The target was the Sporulation initiation factor Spo0A C-terminal domain-containing protein from Oscillospiraceae.

Target sequence: MEIQIILRRLGVCTTYKGYKALVLAITLALEDENRLNSITREIYNEVAHQLDSTPSAIEKNLRTVVQRAWRMNPKDLEKMAGYKLEYMPSVSEFLDILFNYIQRSRLHRKK

Starting binder sequence: GFEDLTKEQRAELFEALITLLKTYTKEYEYLQAEIAKGKNVKETQAMMDGVYAKMDVANRMVNELKRLQ

Modelled complex:
């Protein structure tokens, strides 16, 4: 639910190619509770495995989602990032932005 | 690595990379608009893939510089 709400704010709907891969990638990052930057390749591999695809195809699908989010809602993405974002981020930076945003949101709700 | 640079040198590199990323982003957006016109789609997609690869490299360098700050 939380992930879907965020993606809707960024203009990424459930029918968009790469949506399932993105939701799964973020879910895997949150469940591991380990957000080291070196994990991105491992996330691509695991998502590809679960979706019967390849890591290369998963990265390309996620690139399309990042491109849409940047094109449709760059200001919201910048707000979620918490720093000035004057360029289209890579998939890895986009995942990091969403991961940290979700984690910060969870901490504030727990008070 | 970037840790061998002075703080001033890292800041200069950071700003240069941001400028480059802004330029690549505008190039990518232009190419995306060309795709929508429907002509030379395969050639334009190949150009977009190339620009994205350069953006990915620059972005990783920016992220490393942010980590060192």
């Amino acid at each position: 639910m939380e992930i879907q709400i965020i993606l809707r704010r960024l203009g990424v709907c459930t029918t968009y190619k790469g949506y399932k891969a993105l939701v799964l990638a973020i879910t895997l990052a949150l469940e591991d509770e380990n957000r080291l930057n070196s994990i991105t390749r491992e996330i691509y591999n695991e998502v590809a495995h679960q979706l019967d695809s390849t890591p290369s195809a998963i990265e390309k699908n996620l690139r399309t989602v990042v491109q849409r989010a940047w094109r449709m809602n760059p200001k919201d993405l910048e707000k979620m990032a918490g720093y000035k974002l004057e360029y289209m981020p890579s998939v890895s930076e986009f995942l990091d932005i969403l991961f940290n945003y979700i984690q910060r949101s969870r901490l504030h709700r727990k008070k | 690595g970037f840790e061998d640079l002075t703080k001033e040198q890292r800041a200069e590199l950071f700003e240069a990379l941001i400028t480059l990323l802004k330029t690549y982003t505008k190039e990518y957006e232009y190419l995306q608009a060309e795709i929508a016109k429907g002509k030379n789609v395969k050639e334009t997609q190949a150009m977009m893939d190339g620009v994205y690869a350069k953006m990915d490299v620059a972005n990783r360098m920016v992220n490393e510089l942010k980590r060192l700050q």

Every structure and effect reported here came from a computed prediction of the interface, not from measurement.

## Mutant 1: D49Q

D49Q, in the binder's second helix, came out behind the starting design, the initial reference, in the prediction. Asp49 had formed a salt bridge with target Arg63, and with glutamine the binder could not be placed reliably. The neutral amide was probably a poor substitute for a negative charge beside that arginine.

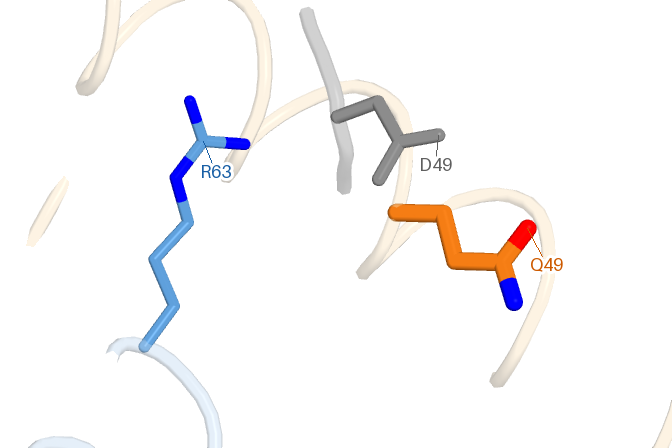
D49Q beside target Arg63, with the old side chain in gray, the new one in orange and the target in blue. Dashes in these pictures mark polar contacts in a single prediction; the discussion ignores those that don't recur across predictions.

## Mutant 2: D56L

Computed binding held steady with D56L in helix 2, and the reference stayed. Aspartate and leucine both only grazed target Ser90. Elsewhere, binder Asp49 gained a salt bridge to target Lys60, binder Lys22 lost its bridge to target Glu86, and binder Asn59 traded hydrogen bonds with target Ser90 and Glu93 for one with Tyr87.

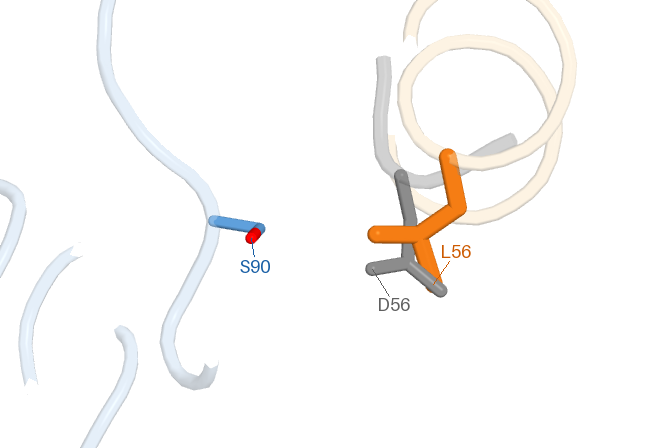
D56L shown with target Ser90.

## Mutant 3: N59K

N59K, also in helix 2, finished about level in the prediction and was not kept. Asn59 had rested against target Ser90 and Glu93, hydrogen bonding to both. Lysine instead lay against target Tyr87 and bonded to the Met88 backbone. The binder also gained polar links to target Thr64 and Lys60 but lost the bridge to Glu86, so the exchanges may have cancelled.

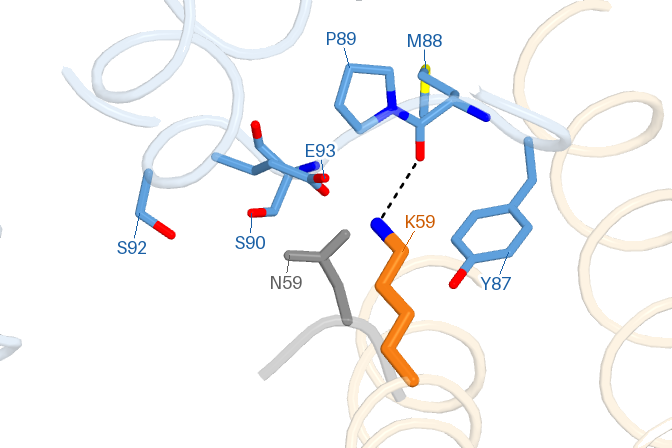
N59K among target Tyr87, Met88, Ser90 and Glu93.

## Mutant 4: L21Y

With L21Y in the binder's first helix, computed binding went down. Leu21 had sat against target Tyr87, whereas the mutant gave no trustworthy arrangement of the complex. A larger, rigid ring may not fit the space that leucine filled.

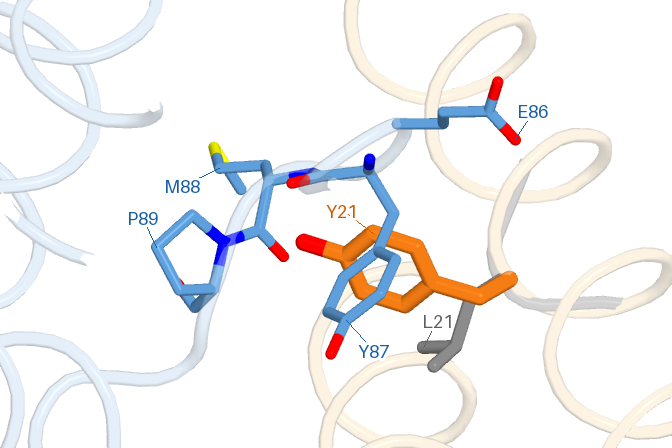
L21Y laid onto the reference pose, near target Glu86, Tyr87, Met88 and Pro89.

## Mutant 5: T25I

The helix 1 change T25I fell behind in the prediction. Thr25 had touched target Trp70, Tyr87 and Met88 and hydrogen bonded to the Met88 backbone; the mutant's placement was uncertain. Isoleucine keeps threonine's branching but adds bulk and lacks the hydroxyl, and either difference could have been responsible.

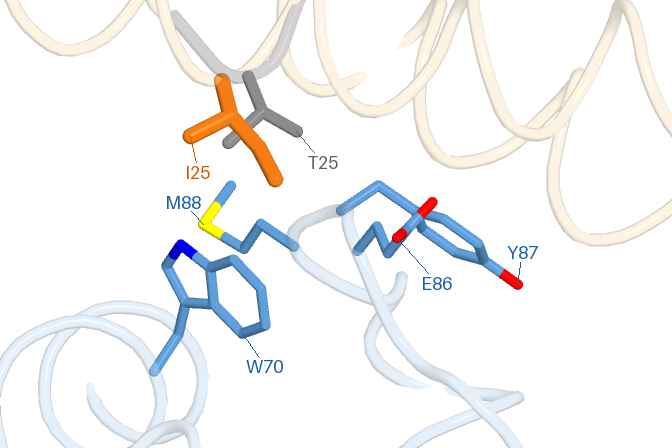
T25I overlaid on the reference pose, with target Trp70, Tyr87 and Met88.

## Mutant 6: K22R

K22R in helix 1 left computed binding essentially unchanged, so lysine stayed. Arginine reproduced both the packing and the salt bridge with target Glu86. Either long, positive side chain seemed to suit that glutamate.

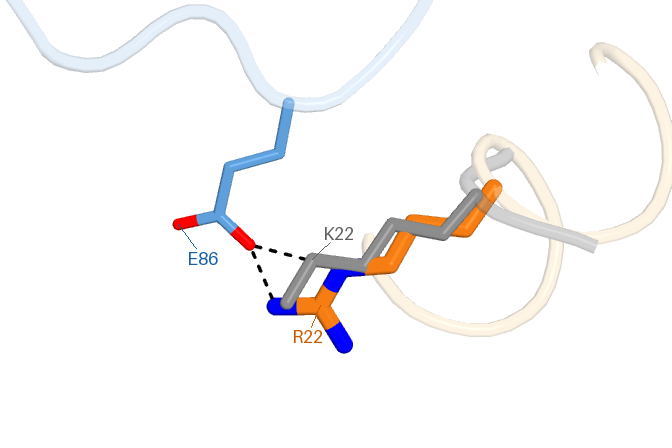
K22R next to target Glu86.

## Mutant 7: N59H

The prediction put N59H on a par with the reference, which was retained. Histidine gave up asparagine's contacts with target Glu93, settled against Tyr87, Pro89 and Ser90, and hydrogen bonded to the Met88 and Ser90 backbone. These loop contacts may have been offset elsewhere, as binder Asp49 lost its bridge to target Arg63 and binder Tyr52 its bond to target Val91.

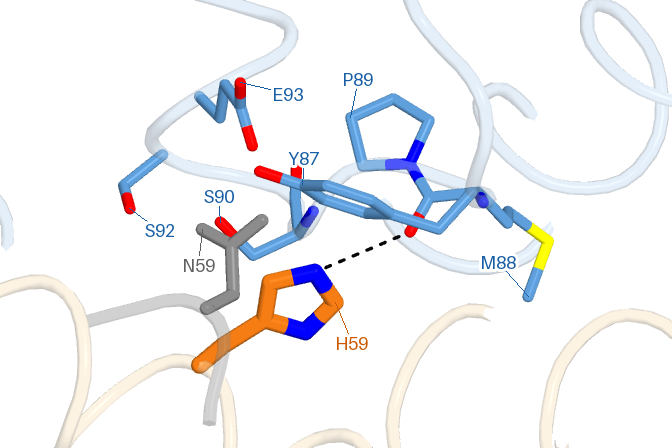
N59H with target Tyr87, Met88, Pro89, Ser90 and Glu93.

## Mutant 8: L21W

L21W came out behind in the prediction. Where the binder's leucine had met target Tyr87, tryptophan left no dependable pose to inspect. Together with L21Y, this suggested limited room for aromatic bulk against the target loop.

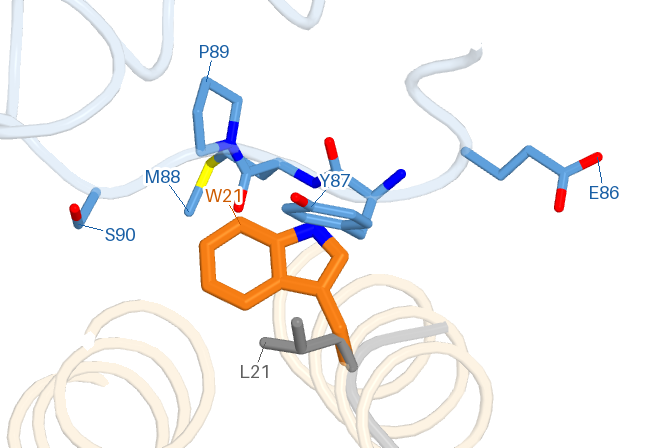
L21W superimposed on the reference pose, along target residues Glu86 to Ser90.

## Mutant 9: T25F

Computed binding dropped with T25F. Threonine had nestled by target Trp70 and bonded to the Met88 backbone, but the phenylalanine mutant could not be positioned with confidence. Like isoleucine, its side chain is larger and cannot supply that hydrogen bond, so size and polarity both remained possible explanations.

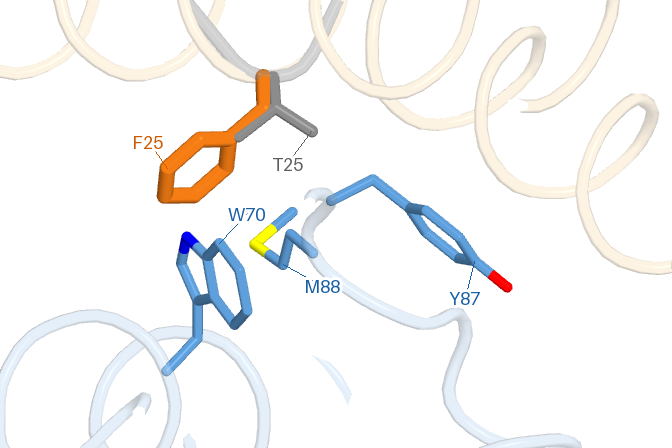
T25F laid onto the reference pose, beside target Trp70, Tyr87 and Met88.

## Mutant 10: N63L

N63L, late in binder helix 2, came out ahead in the prediction and became the reference. Asparagine had hardly reached target Glu93, while leucine packed against it. Leucine plausibly covered the nonpolar stem of the glutamate, leaving its charged tip available for polar partners. Binder Gln32 meanwhile stopped packing against target Gln67.

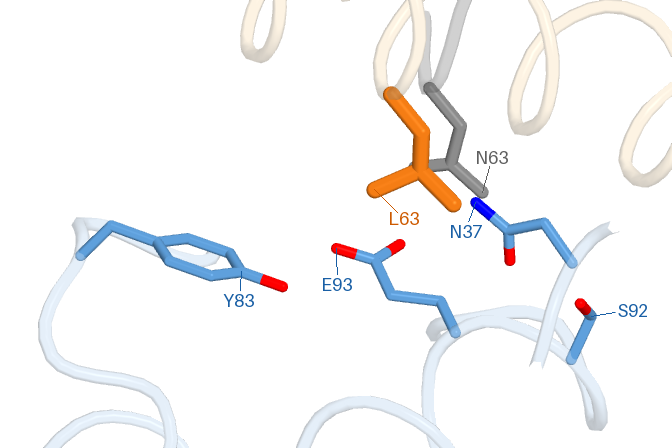
N63L with target Asn37, Tyr83, Ser92 and Glu93.

## Mutant 11: Q45E

Adding Q45E in helix 2 sent computed binding up, and the reference now carried both N63L and Q45E. Neither glutamine nor glutamate made lasting contact with the target, so local contacts did not explain the gain. Elsewhere, binder Glu29 exchanged a hydrogen bond to target Trp70 for a salt bridge to Arg71. The added negative charge might have complemented the target's basic helix from a distance.

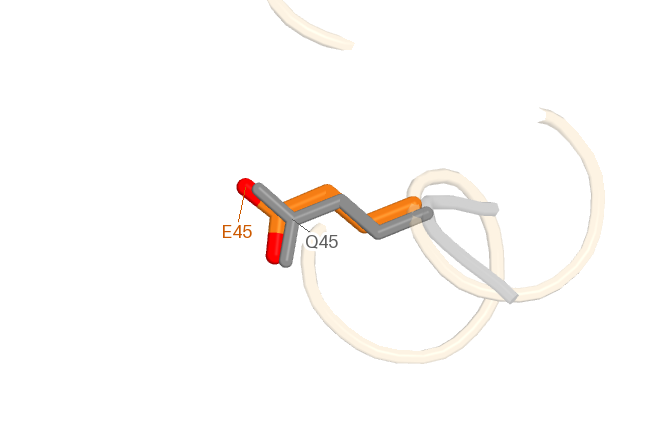
Q45E, with no target residue close enough to be drawn.

## Mutant 12: Y52T

Y52T in helix 2 trailed the updated reference in the prediction. Tyr52 had spanned target Arg63, Met88 and Ser90 and hydrogen bonded to the Val91 backbone. Threonine, apparently too short, kept only the Arg63 contact. That arginine also switched its salt bridge from binder Asp49 to binder Asp56, which now lay near the like charge of target Glu59.

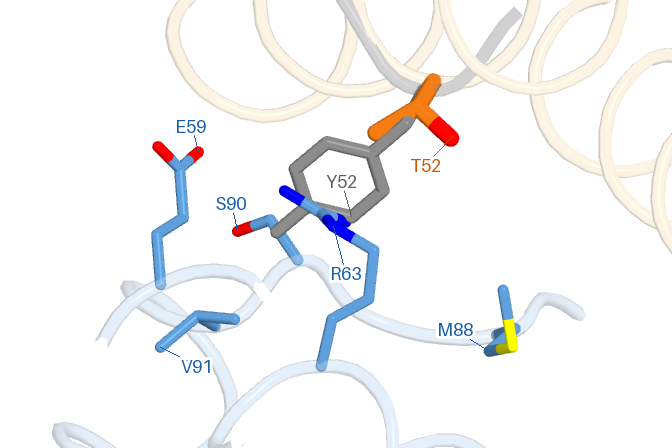
Y52T among target Glu59, Arg63, Met88, Ser90 and Val91.

## Mutant 13: Y28S

Computed binding fell sharply with Y28S in helix 1. The tyrosine had leaned on target Met88, and with serine no convincing complex emerged. Aromatic rings pair well with methionine, and such a small polar replacement probably left that surface uncovered.

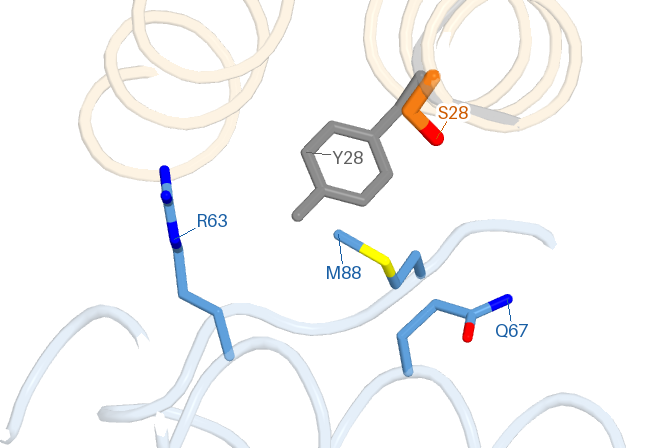
Y28S overlaid on the reference pose, with target Arg63, Gln67 and Met88.

## Mutant 14: D56H

D56H ended up behind the reference in the prediction. Aspartate had only brushed target Ser90, and histidine made similarly faint contact with Ser90 and Ser92. The bridge from binder Glu29 to target Arg71 disappeared, but nothing local explained why histidine was costly when leucine had been tolerated.

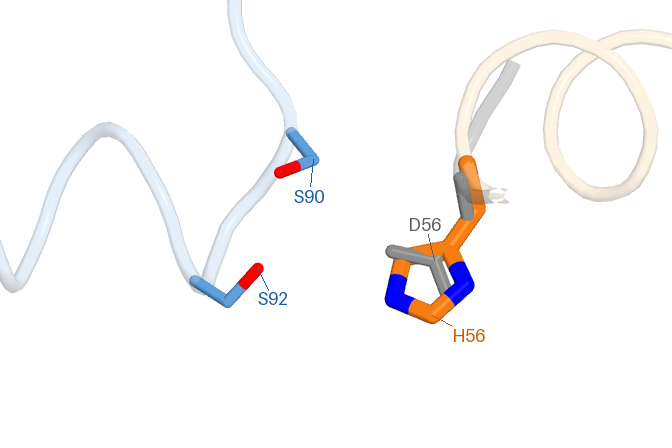
D56H near target Ser90 and Ser92.

## Mutant 15: K22N

K22N made little difference to computed binding and was not carried forward. Lysine's packing and salt bridge with target Glu86 gave way to a hydrogen bond from asparagine to the same residue's backbone. A positive charge here therefore appeared dispensable, at least when another polar contact replaced it.

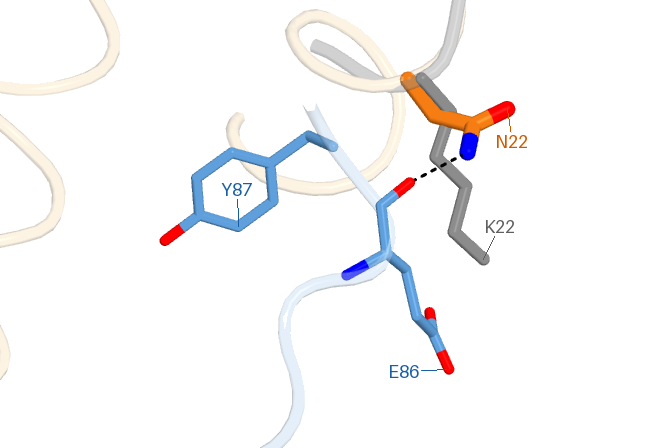
K22N beside target Glu86 and Tyr87.

## Mutant 16: Y52V

Y52V lowered computed binding. Valine still touched target Arg63 but lost tyrosine's contacts with Met88, Ser90 and the Val91 backbone. Binder Asp56 again replaced Asp49 as the partner of target Arg63 and sat close to target Glu59. Since polar and nonpolar short side chains behaved alike, tyrosine's reach was the likely missing feature.

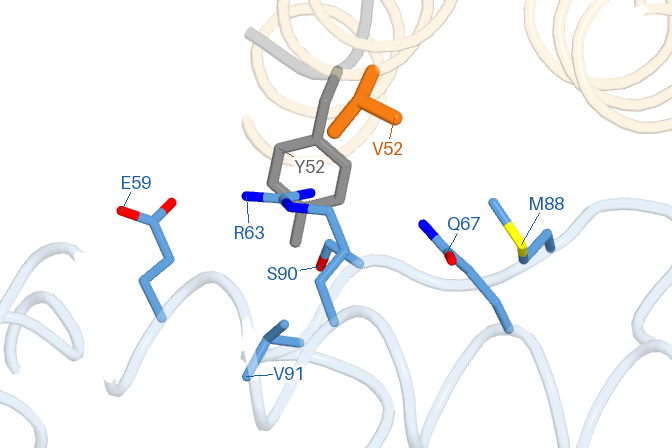
Y52V with target Glu59, Arg63, Met88, Ser90 and Val91.

## Mutant 17: T25V

T25V came out far behind in the prediction. In the reference, Thr25 contacted target Trp70 and Met88 and bonded to the Met88 backbone; with valine the binding geometry was unresolved. Valine is nearly threonine's shape, with a methyl in place of the hydroxyl. This pointed to the lost hydrogen bond as the problem shared by all three replacements.

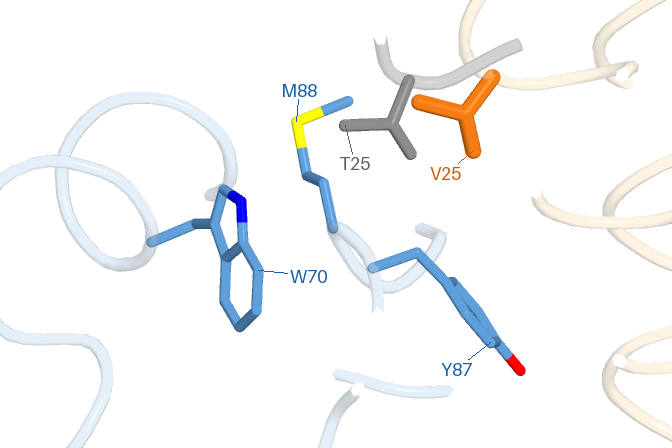
T25V superimposed on the reference pose, near target Trp70, Tyr87 and Met88.

## Mutant 18: K66R

Computed binding rose greatly with K66R, near the end of helix 2, and the change was kept. Lysine had offered only a salt bridge to target Glu93. Arginine preserved it, lay against target Tyr83 and hydrogen bonded to Tyr87, probably because its broad, flat guanidinium group can engage several partners at once. Binder Tyr28 and Glu29 also gained hydrogen bonds to target Arg63 and Gln67, respectively.

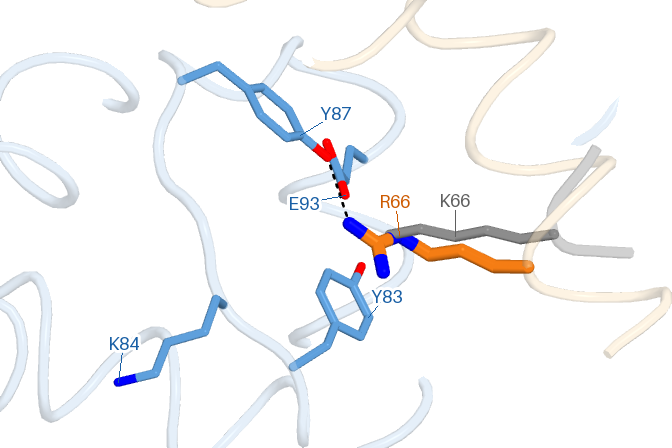
K66R among target Tyr83, Lys84, Tyr87 and Glu93.

## Final design

The best design overall combined N63L, Q45E and K66R. It came out far ahead of the start in the prediction, with a confidently modelled interface.

Final binder sequence: GFEDLTKEQRAELFEALITLLKTYTKEYEYLQAEIAKGKNVKETEAMMDGVYAKMDVANRMVLELRRLQ

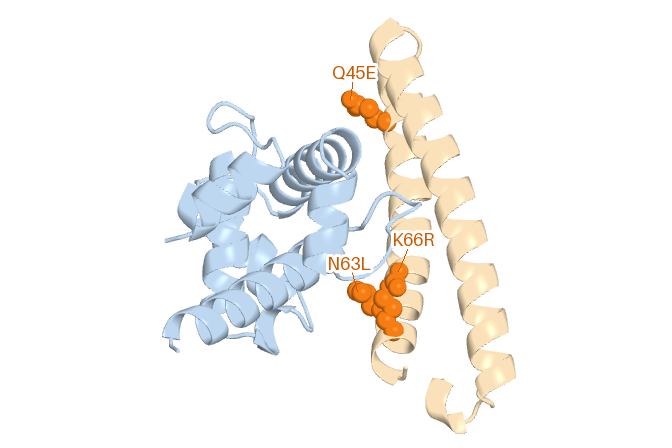
The final complex, with the target in pale blue, the binder in pale orange and side chains that differ from the start as orange spheres.

## What the predictions favored

The predictions favored a close fit around the target's Tyr87 and Met88 loop. On the binder, that meant a small hydroxyl side chain at Thr25, leucine at position 21, and tyrosines at 28 and 52 against the methionine, with Tyr52 also reaching the backbone of target Val91. Binder Ile18 and Met55 touched the same loop but were never varied.

Toward the target helix bearing Lys60, Arg63 and Arg71, the favored binder was acidic: its Asp49 and Glu29 formed salt bridges, and Glu45 helped without steady contact. Around target Glu93, the preferred binder residues were Leu63 for packing and especially Arg66, which joined charge pairing to contacts with two target tyrosines. Binder positions 22 and 59 tolerated the polar alternatives tried.

The binder changes to avoid, on these predictions, were removing the hydroxyl at 25, placing large rings at 21, shortening the tyrosines at 28 or 52, neutralizing Asp49 and putting histidine at 56.